Tuning a nanobody against an actinomycete carrier domain

The starting design is a 121-residue nanobody (VHH) that rests its three CDR loops and part of its framework against a carrier domain-containing protein from Actinomycetes. All structures and outcomes here are computed, and none has been measured.

Starting design: QVQLQESGGGLVQPGGSLRLSCAASGFTFSDYSMSWVRQAPGEGREWVSSISDSIGRTYYADSVKGRFTIARDNVKNTLYLLMDSLKSDDTAVYYCARLDFEGPTYYYVYWGQGTQVTVSS

Target: MAAQELITLQDIVRALRAAAGAGDGADLDGDVADVTFGELGYDSIAVLETIGALEREYGFSLGDEAVQEAQTPGQLLRLVAEATGSVAGLAA

Residues are numbered sequentially along each chain, without an antibody numbering scheme. The binder's S33, S50 and Y59 gather around E82 on a target helix, while its D53 and R57 form salt bridges nearby. CDR3 runs from the target's L6–L9 loop across that helix to A88, making backbone hydrogen bonds at both ends. Framework residues V37, R45 and W47 meet the end of the helix and the tail after it. Each design below is made from the best one so far, called the template, and is compared with it.

Problem 1. What does Y107R in CDR3 do? Solution. The design scores above the start and becomes the template. Tyrosine and arginine both lie against the target's A88. An aromatic ring gives way to a flexible, positively charged side chain, but the contacts do not reveal why that helps.

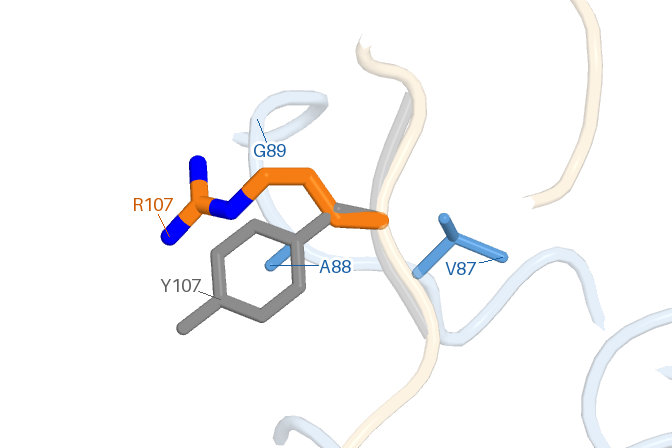
Y107R beside target V87, A88 and G89, with the old side chain in gray, the new one in orange and target residues in blue. In every panel, a dashed line is a polar contact in that particular model; some don't hold up in repeat predictions, and the text doesn't count them.

Problem 2. How does P104Q, also in CDR3, compare? Solution. It scores about level with the template, so P104 stays. Both residues make a backbone hydrogen bond with the target's L9, and packing moves from target Q10 to L9. Binder R57 also gains a salt bridge to target E65. Proline's rigid ring appears unnecessary for the backbone pairing.

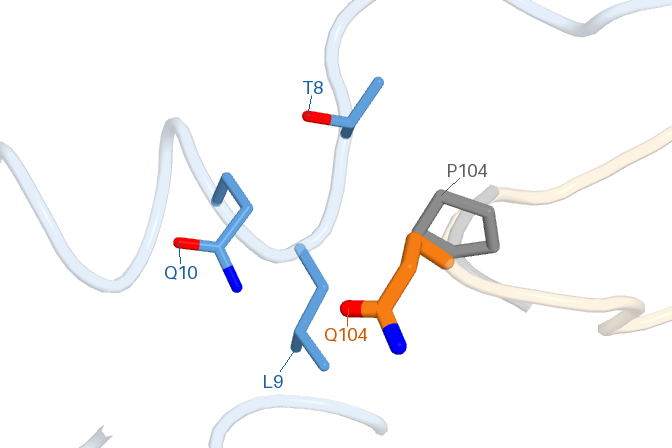
P104Q with target T8, L9 and Q10.

Problem 3. What comes of P104N+V109S in the same loop? Solution. The pair scores above the template, and both mutations are carried forward. N104 keeps the backbone bond to target L9 and leans on T8 in place of Q10, while position 109 has no lasting target contact before or after. Elsewhere, binder Y106 gains contact with target V87, and binder Y59 loses its hydrogen bond to target L62. Neither mutation can be credited alone.

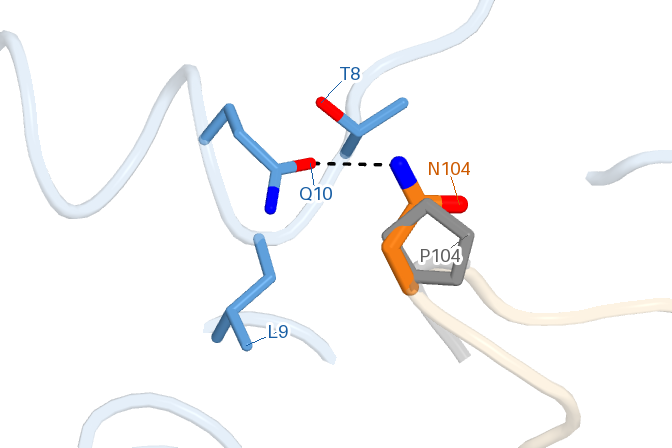
P104N next to target T8, L9 and Q10.

Problem 4. What if S50K+Y106W changes CDR2 and CDR3 together? Solution. This design scores far below the template and is dropped. S50 hydrogen-bonds to the backbone of target E82, and Y106 lies across target L77, R78, A81 and V87. Neither replacement holds a steady contact. The binder shifts, and its S33 and W47 lose packing against the helix. The larger side chains may not fit, though their effects cannot be separated.

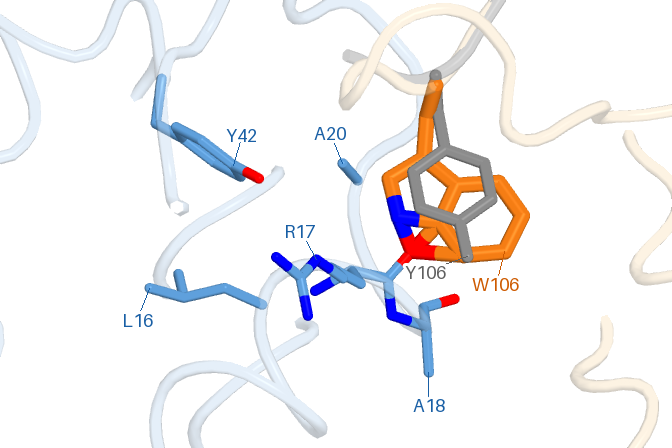
Y106W, with the template overlaid on this design's pose, near target L16, R17, A18, A20 and Y42.

Problem 5. How does Y108V in CDR3 fare? Solution. It scores below the template, which keeps Y108. Valine preserves the backbone bond with target A88 but loses the ring's contacts with V87 and L90. Binder R45, L99 and Y106 lose packing too, although F101 gains some against target L77. Valine is probably too short to cover this hydrophobic stretch of the tail.

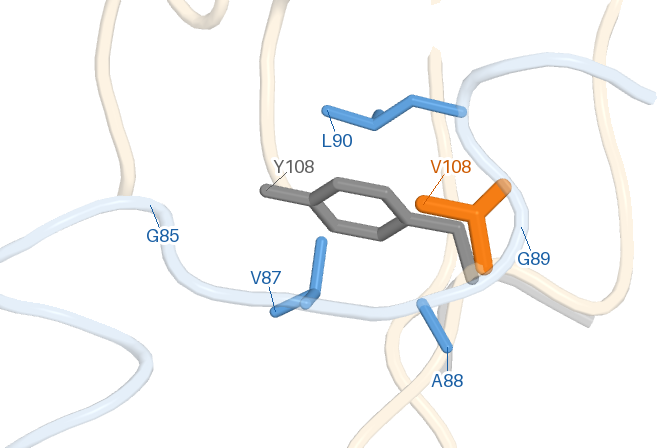
Y108V alongside target V87, A88 and L90.

Problem 6. What is the effect of S52R in CDR2? Solution. The design roughly ties with the template, and S52 remains. Serine only grazes target E82, whereas arginine forms a salt bridge with it and presses against both E82 and R78. This also brings its positive charge close to that of target R78, so attraction and repulsion may cancel.

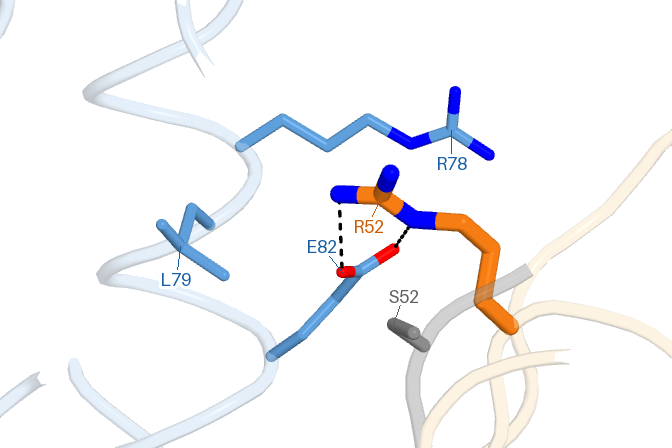
S52R facing target R78, L79 and E82.

Problem 7. Where does T105W in CDR3 leave the design? Solution. It scores about the same as the template and is not adopted. Tryptophan touches target L6 and T8 as threonine does, but lacks its hydrogen bond to the I7 backbone. Binder N104 loses contact with target T8, while binder Y59 regains its bond to target L62. The site seems to have room for a large ring without rewarding it.

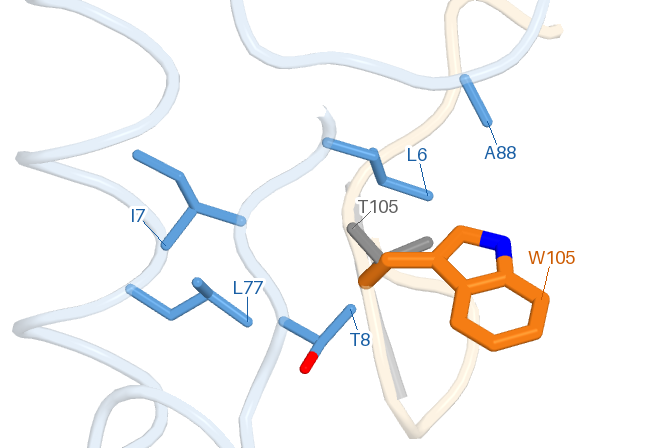
T105W among target L6, I7, T8, L77 and A88.

Problem 8. What happens with Y106S+Y108L, which replaces two CDR3 tyrosines? Solution. The result falls far below the template, and both tyrosines stay. In the template they cover the target's helix and tail and pair with the A88 backbone. Here the binder sits differently, with S106 bonding to target L6 and I7, and L108 to target Q4. Binder V37 also loses target L90. The rings plausibly help hold CDR3 in place, but this pair does not show how much each contributes.

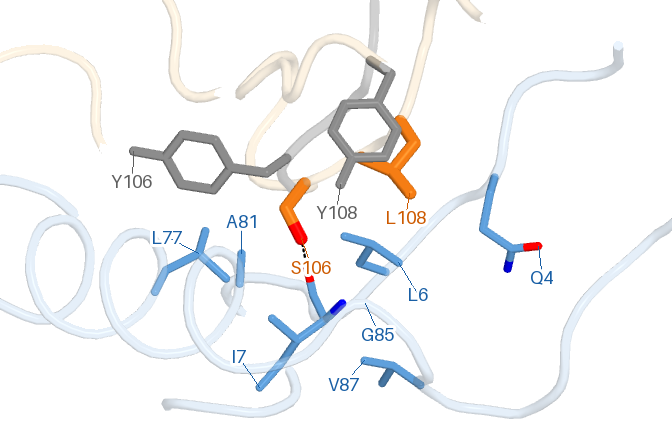
Y106S+Y108L with target Q4, L6, I7, L77, A81 and V87.

Problem 9. How does S52K in CDR2 turn out? Solution. Lysine scores below the template's serine and is set aside. Like arginine, it turns a marginal contact with target E82 into a salt bridge while approaching the like charge of R78. Binder S33 gains a hydrogen bond to target R78, and binder F101 loses target A33. Repulsion may offset the bridge for both basic residues, though why lysine fares worse is unclear.

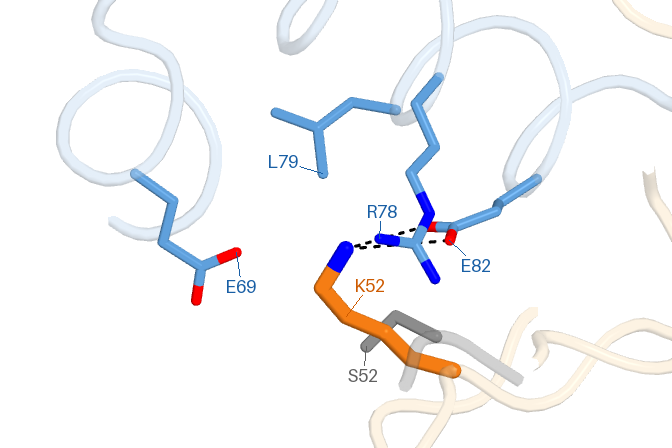
S52K near target E69, R78, L79 and E82.

Problem 10. What follows from Y59S in CDR2? Solution. This design scores above the template and takes its place. Tyrosine touches target L62, E82 and A83, while serine reaches only A83, and binder L99 and Y106 also give up some packing. However, binder S52 now hydrogen-bonds to target E82. A smaller residue at 59 may let CDR2 settle more favorably around that glutamate.

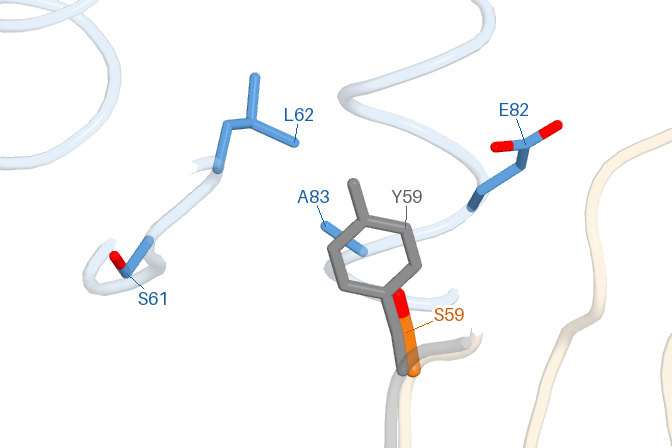
Y59S beside target S61, L62, E82 and A83.

Problem 11. What does S33W do in CDR1? Solution. It scores far below the template, so S33 is kept. Serine sits against target E82 and hydrogen-bonds to it. With tryptophan the binder cannot be placed reliably, leaving no new contacts to interpret. A likely reason is that the bulky ring removes the hydroxyl and crowds a tight polar site.

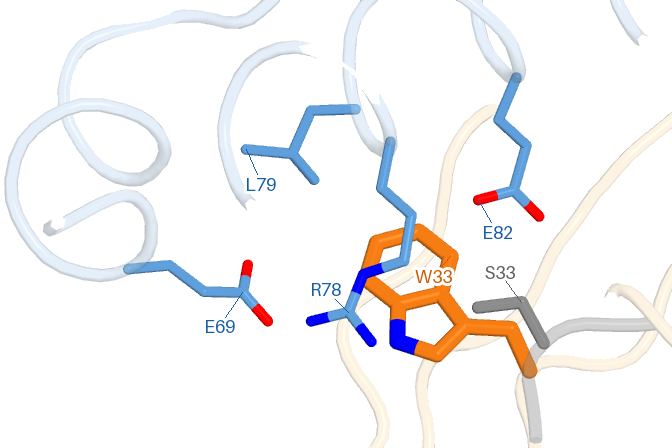
S33W with target E69, R78, L79 and E82.

Problem 12. How does Y106M in CDR3 compare? Solution. The two designs score about evenly, and the template retains Y106. Methionine keeps the contacts with target L77, R78 and A81 and the backbone bond to A88, and it adds V87. Binder S52 and T105 lose their hydrogen bonds to the target. Hydrophobic packing seems to matter more here than aromatic character.

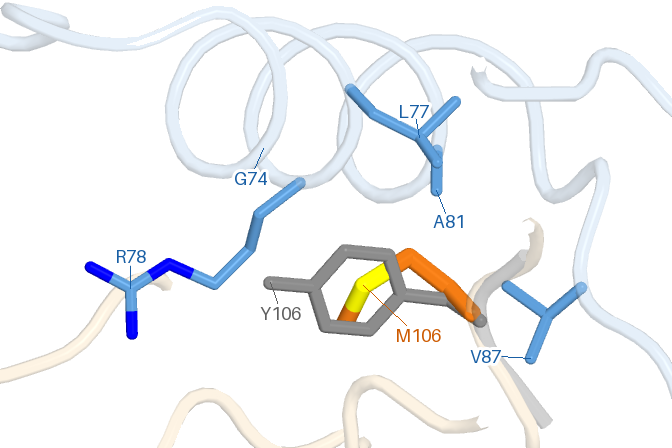
Y106M against target G74, L77, R78, A81 and V87.

Problem 13. What results from S50H in CDR2? Solution. The design lands far below the template and is discarded. S50 nestles against target E82 and bonds to its backbone, whereas the histidine design has no dependable modelled arrangement. As a single mutation, it shows that position 50 is itself sensitive, probably because there is little room for a ring.

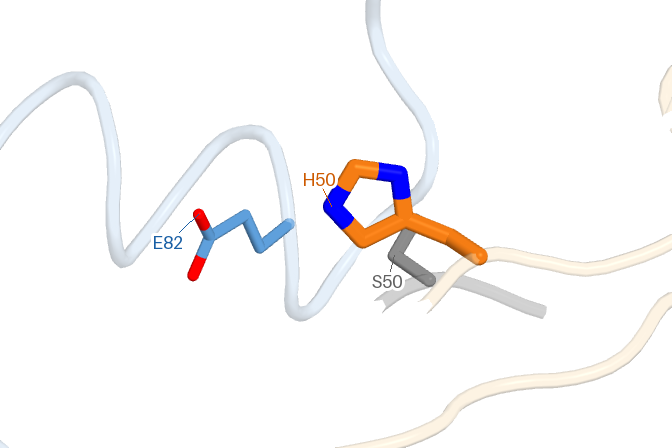
S50H next to target E82.

Problem 14. What about S50R+S59D, both in CDR2? Solution. Together they score far below the template, and neither is kept. R50 still bonds to the backbone of target E82, but D59 loses serine's contact with A83. Binder S33 loses packing with target E82, and binder W47 with target T84 and G85, despite gains at binder R45, L99 and Y106. Crowding at 50 would fit the lysine and histidine designs, although an aspartate near target E82 could also cost something.

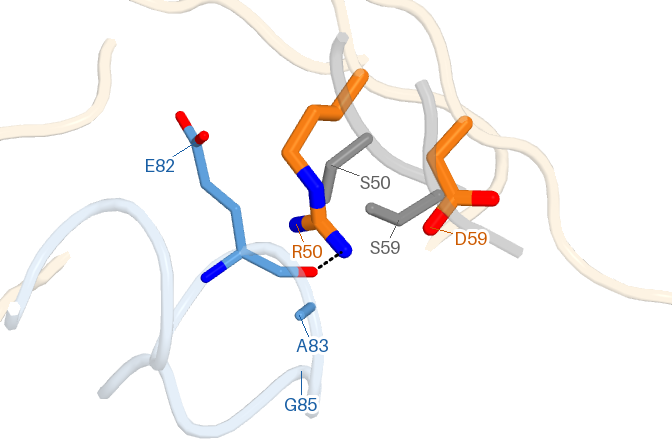
S50R+S59D with target E82, A83 and G85.

Problem 15. How does N104G in CDR3 fare? Solution. Glycine scores below the template, so N104 stays. In the current template, asparagine touches target T8 and Q10 and hydrogen-bonds to Q10. Glycine retains only the backbone bond with L9. The missing side chain is a plausible cause, and glycine may also loosen the loop.

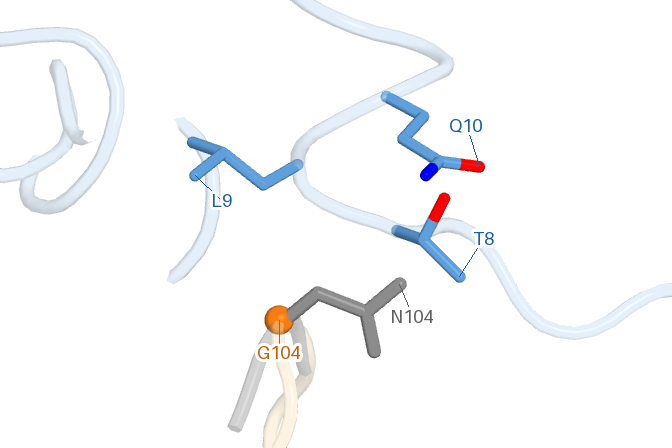
N104G alongside target T8, L9 and Q10.

Problem 16. What does N104H+Y106D do to CDR3? Solution. It puts the design far below the template, which is unchanged. The original residues engage the target's T8–Q10 stretch and the L77–A81 face of the helix, but the new complex is too uncertain for its contacts to be read. A carboxylate on that largely nonpolar patch could be costly, though histidine's share is unknown.

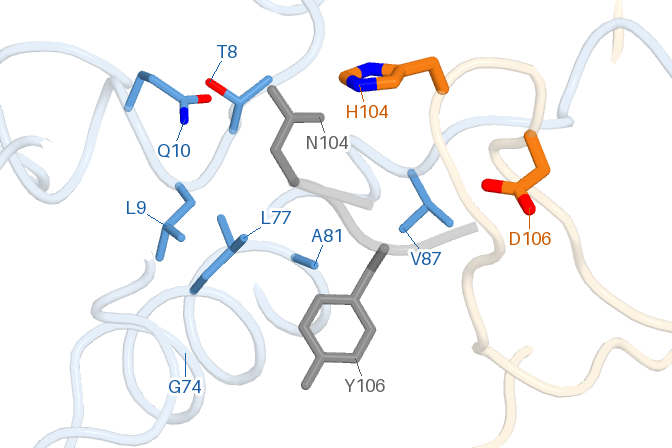
N104H+Y106D, overlaid on the template's pose, with target T8, L9, Q10, L77, A81 and V87.

Problem 17. What is the effect of R107F in CDR3? Solution. The design scores below the template, and R107 remains. Both side chains rest against target A88, so contacts again offer no explanation. Arginine outscores both tyrosine and phenylalanine here, which suggests that charge or favorable contact with water suits this position.

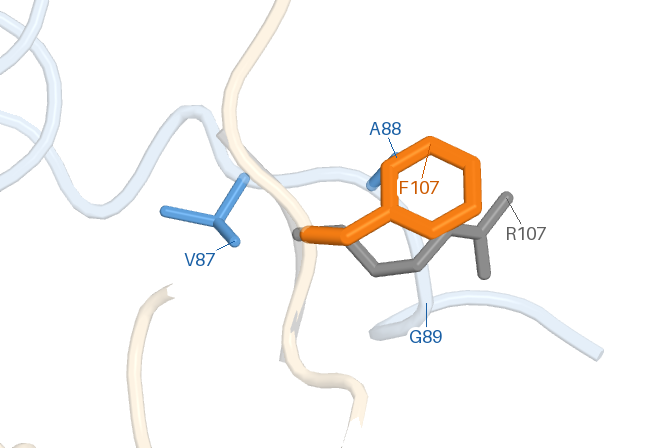
R107F beside target V87, A88 and G89.

The best design overall is design 10, which carries Y59S+P104N+Y107R+V109S. It scores far above the start, and its interface is predicted with moderate confidence.

Final design: QVQLQESGGGLVQPGGSLRLSCAASGFTFSDYSMSWVRQAPGEGREWVSSISDSIGRTSYADSVKGRFTIARDNVKNTLYLLMDSLKSDDTAVYYCARLDFEGNTYRYSYWGQGTQVTVSS

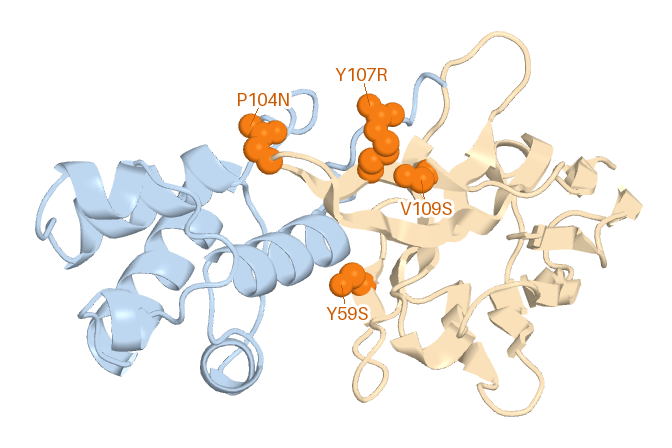
The whole final complex, with the target in pale blue, the binder in pale orange and the side chains that differ from the start as orange spheres.

Around the target's E82 and A83, the predictions favor small polar side chains: serines at binder positions 33, 50, 52 and 59, the first three hydrogen-bonding to E82. The binder's D53 and R57 add salt bridges to target R78 and E69, and its framework covers target A83–G85 and L90, although none of those binder residues is varied here.

In CDR3, the predictions favor keeping the backbone pairing with target L9 and A88. Binder position 106 suits tyrosine or methionine against the helix, and 108 suits a tyrosine that reaches target V87 and L90. Asparagine is preferred to glycine at 104, position 105 accepts threonine or tryptophan, and 107 does best with arginine. For predicted binding, the changes to avoid are bulk at 33 or 50, lysine at 52, tyrosine or phenylalanine at 107, and loss of the hydrophobic cover that 106 and 108 provide.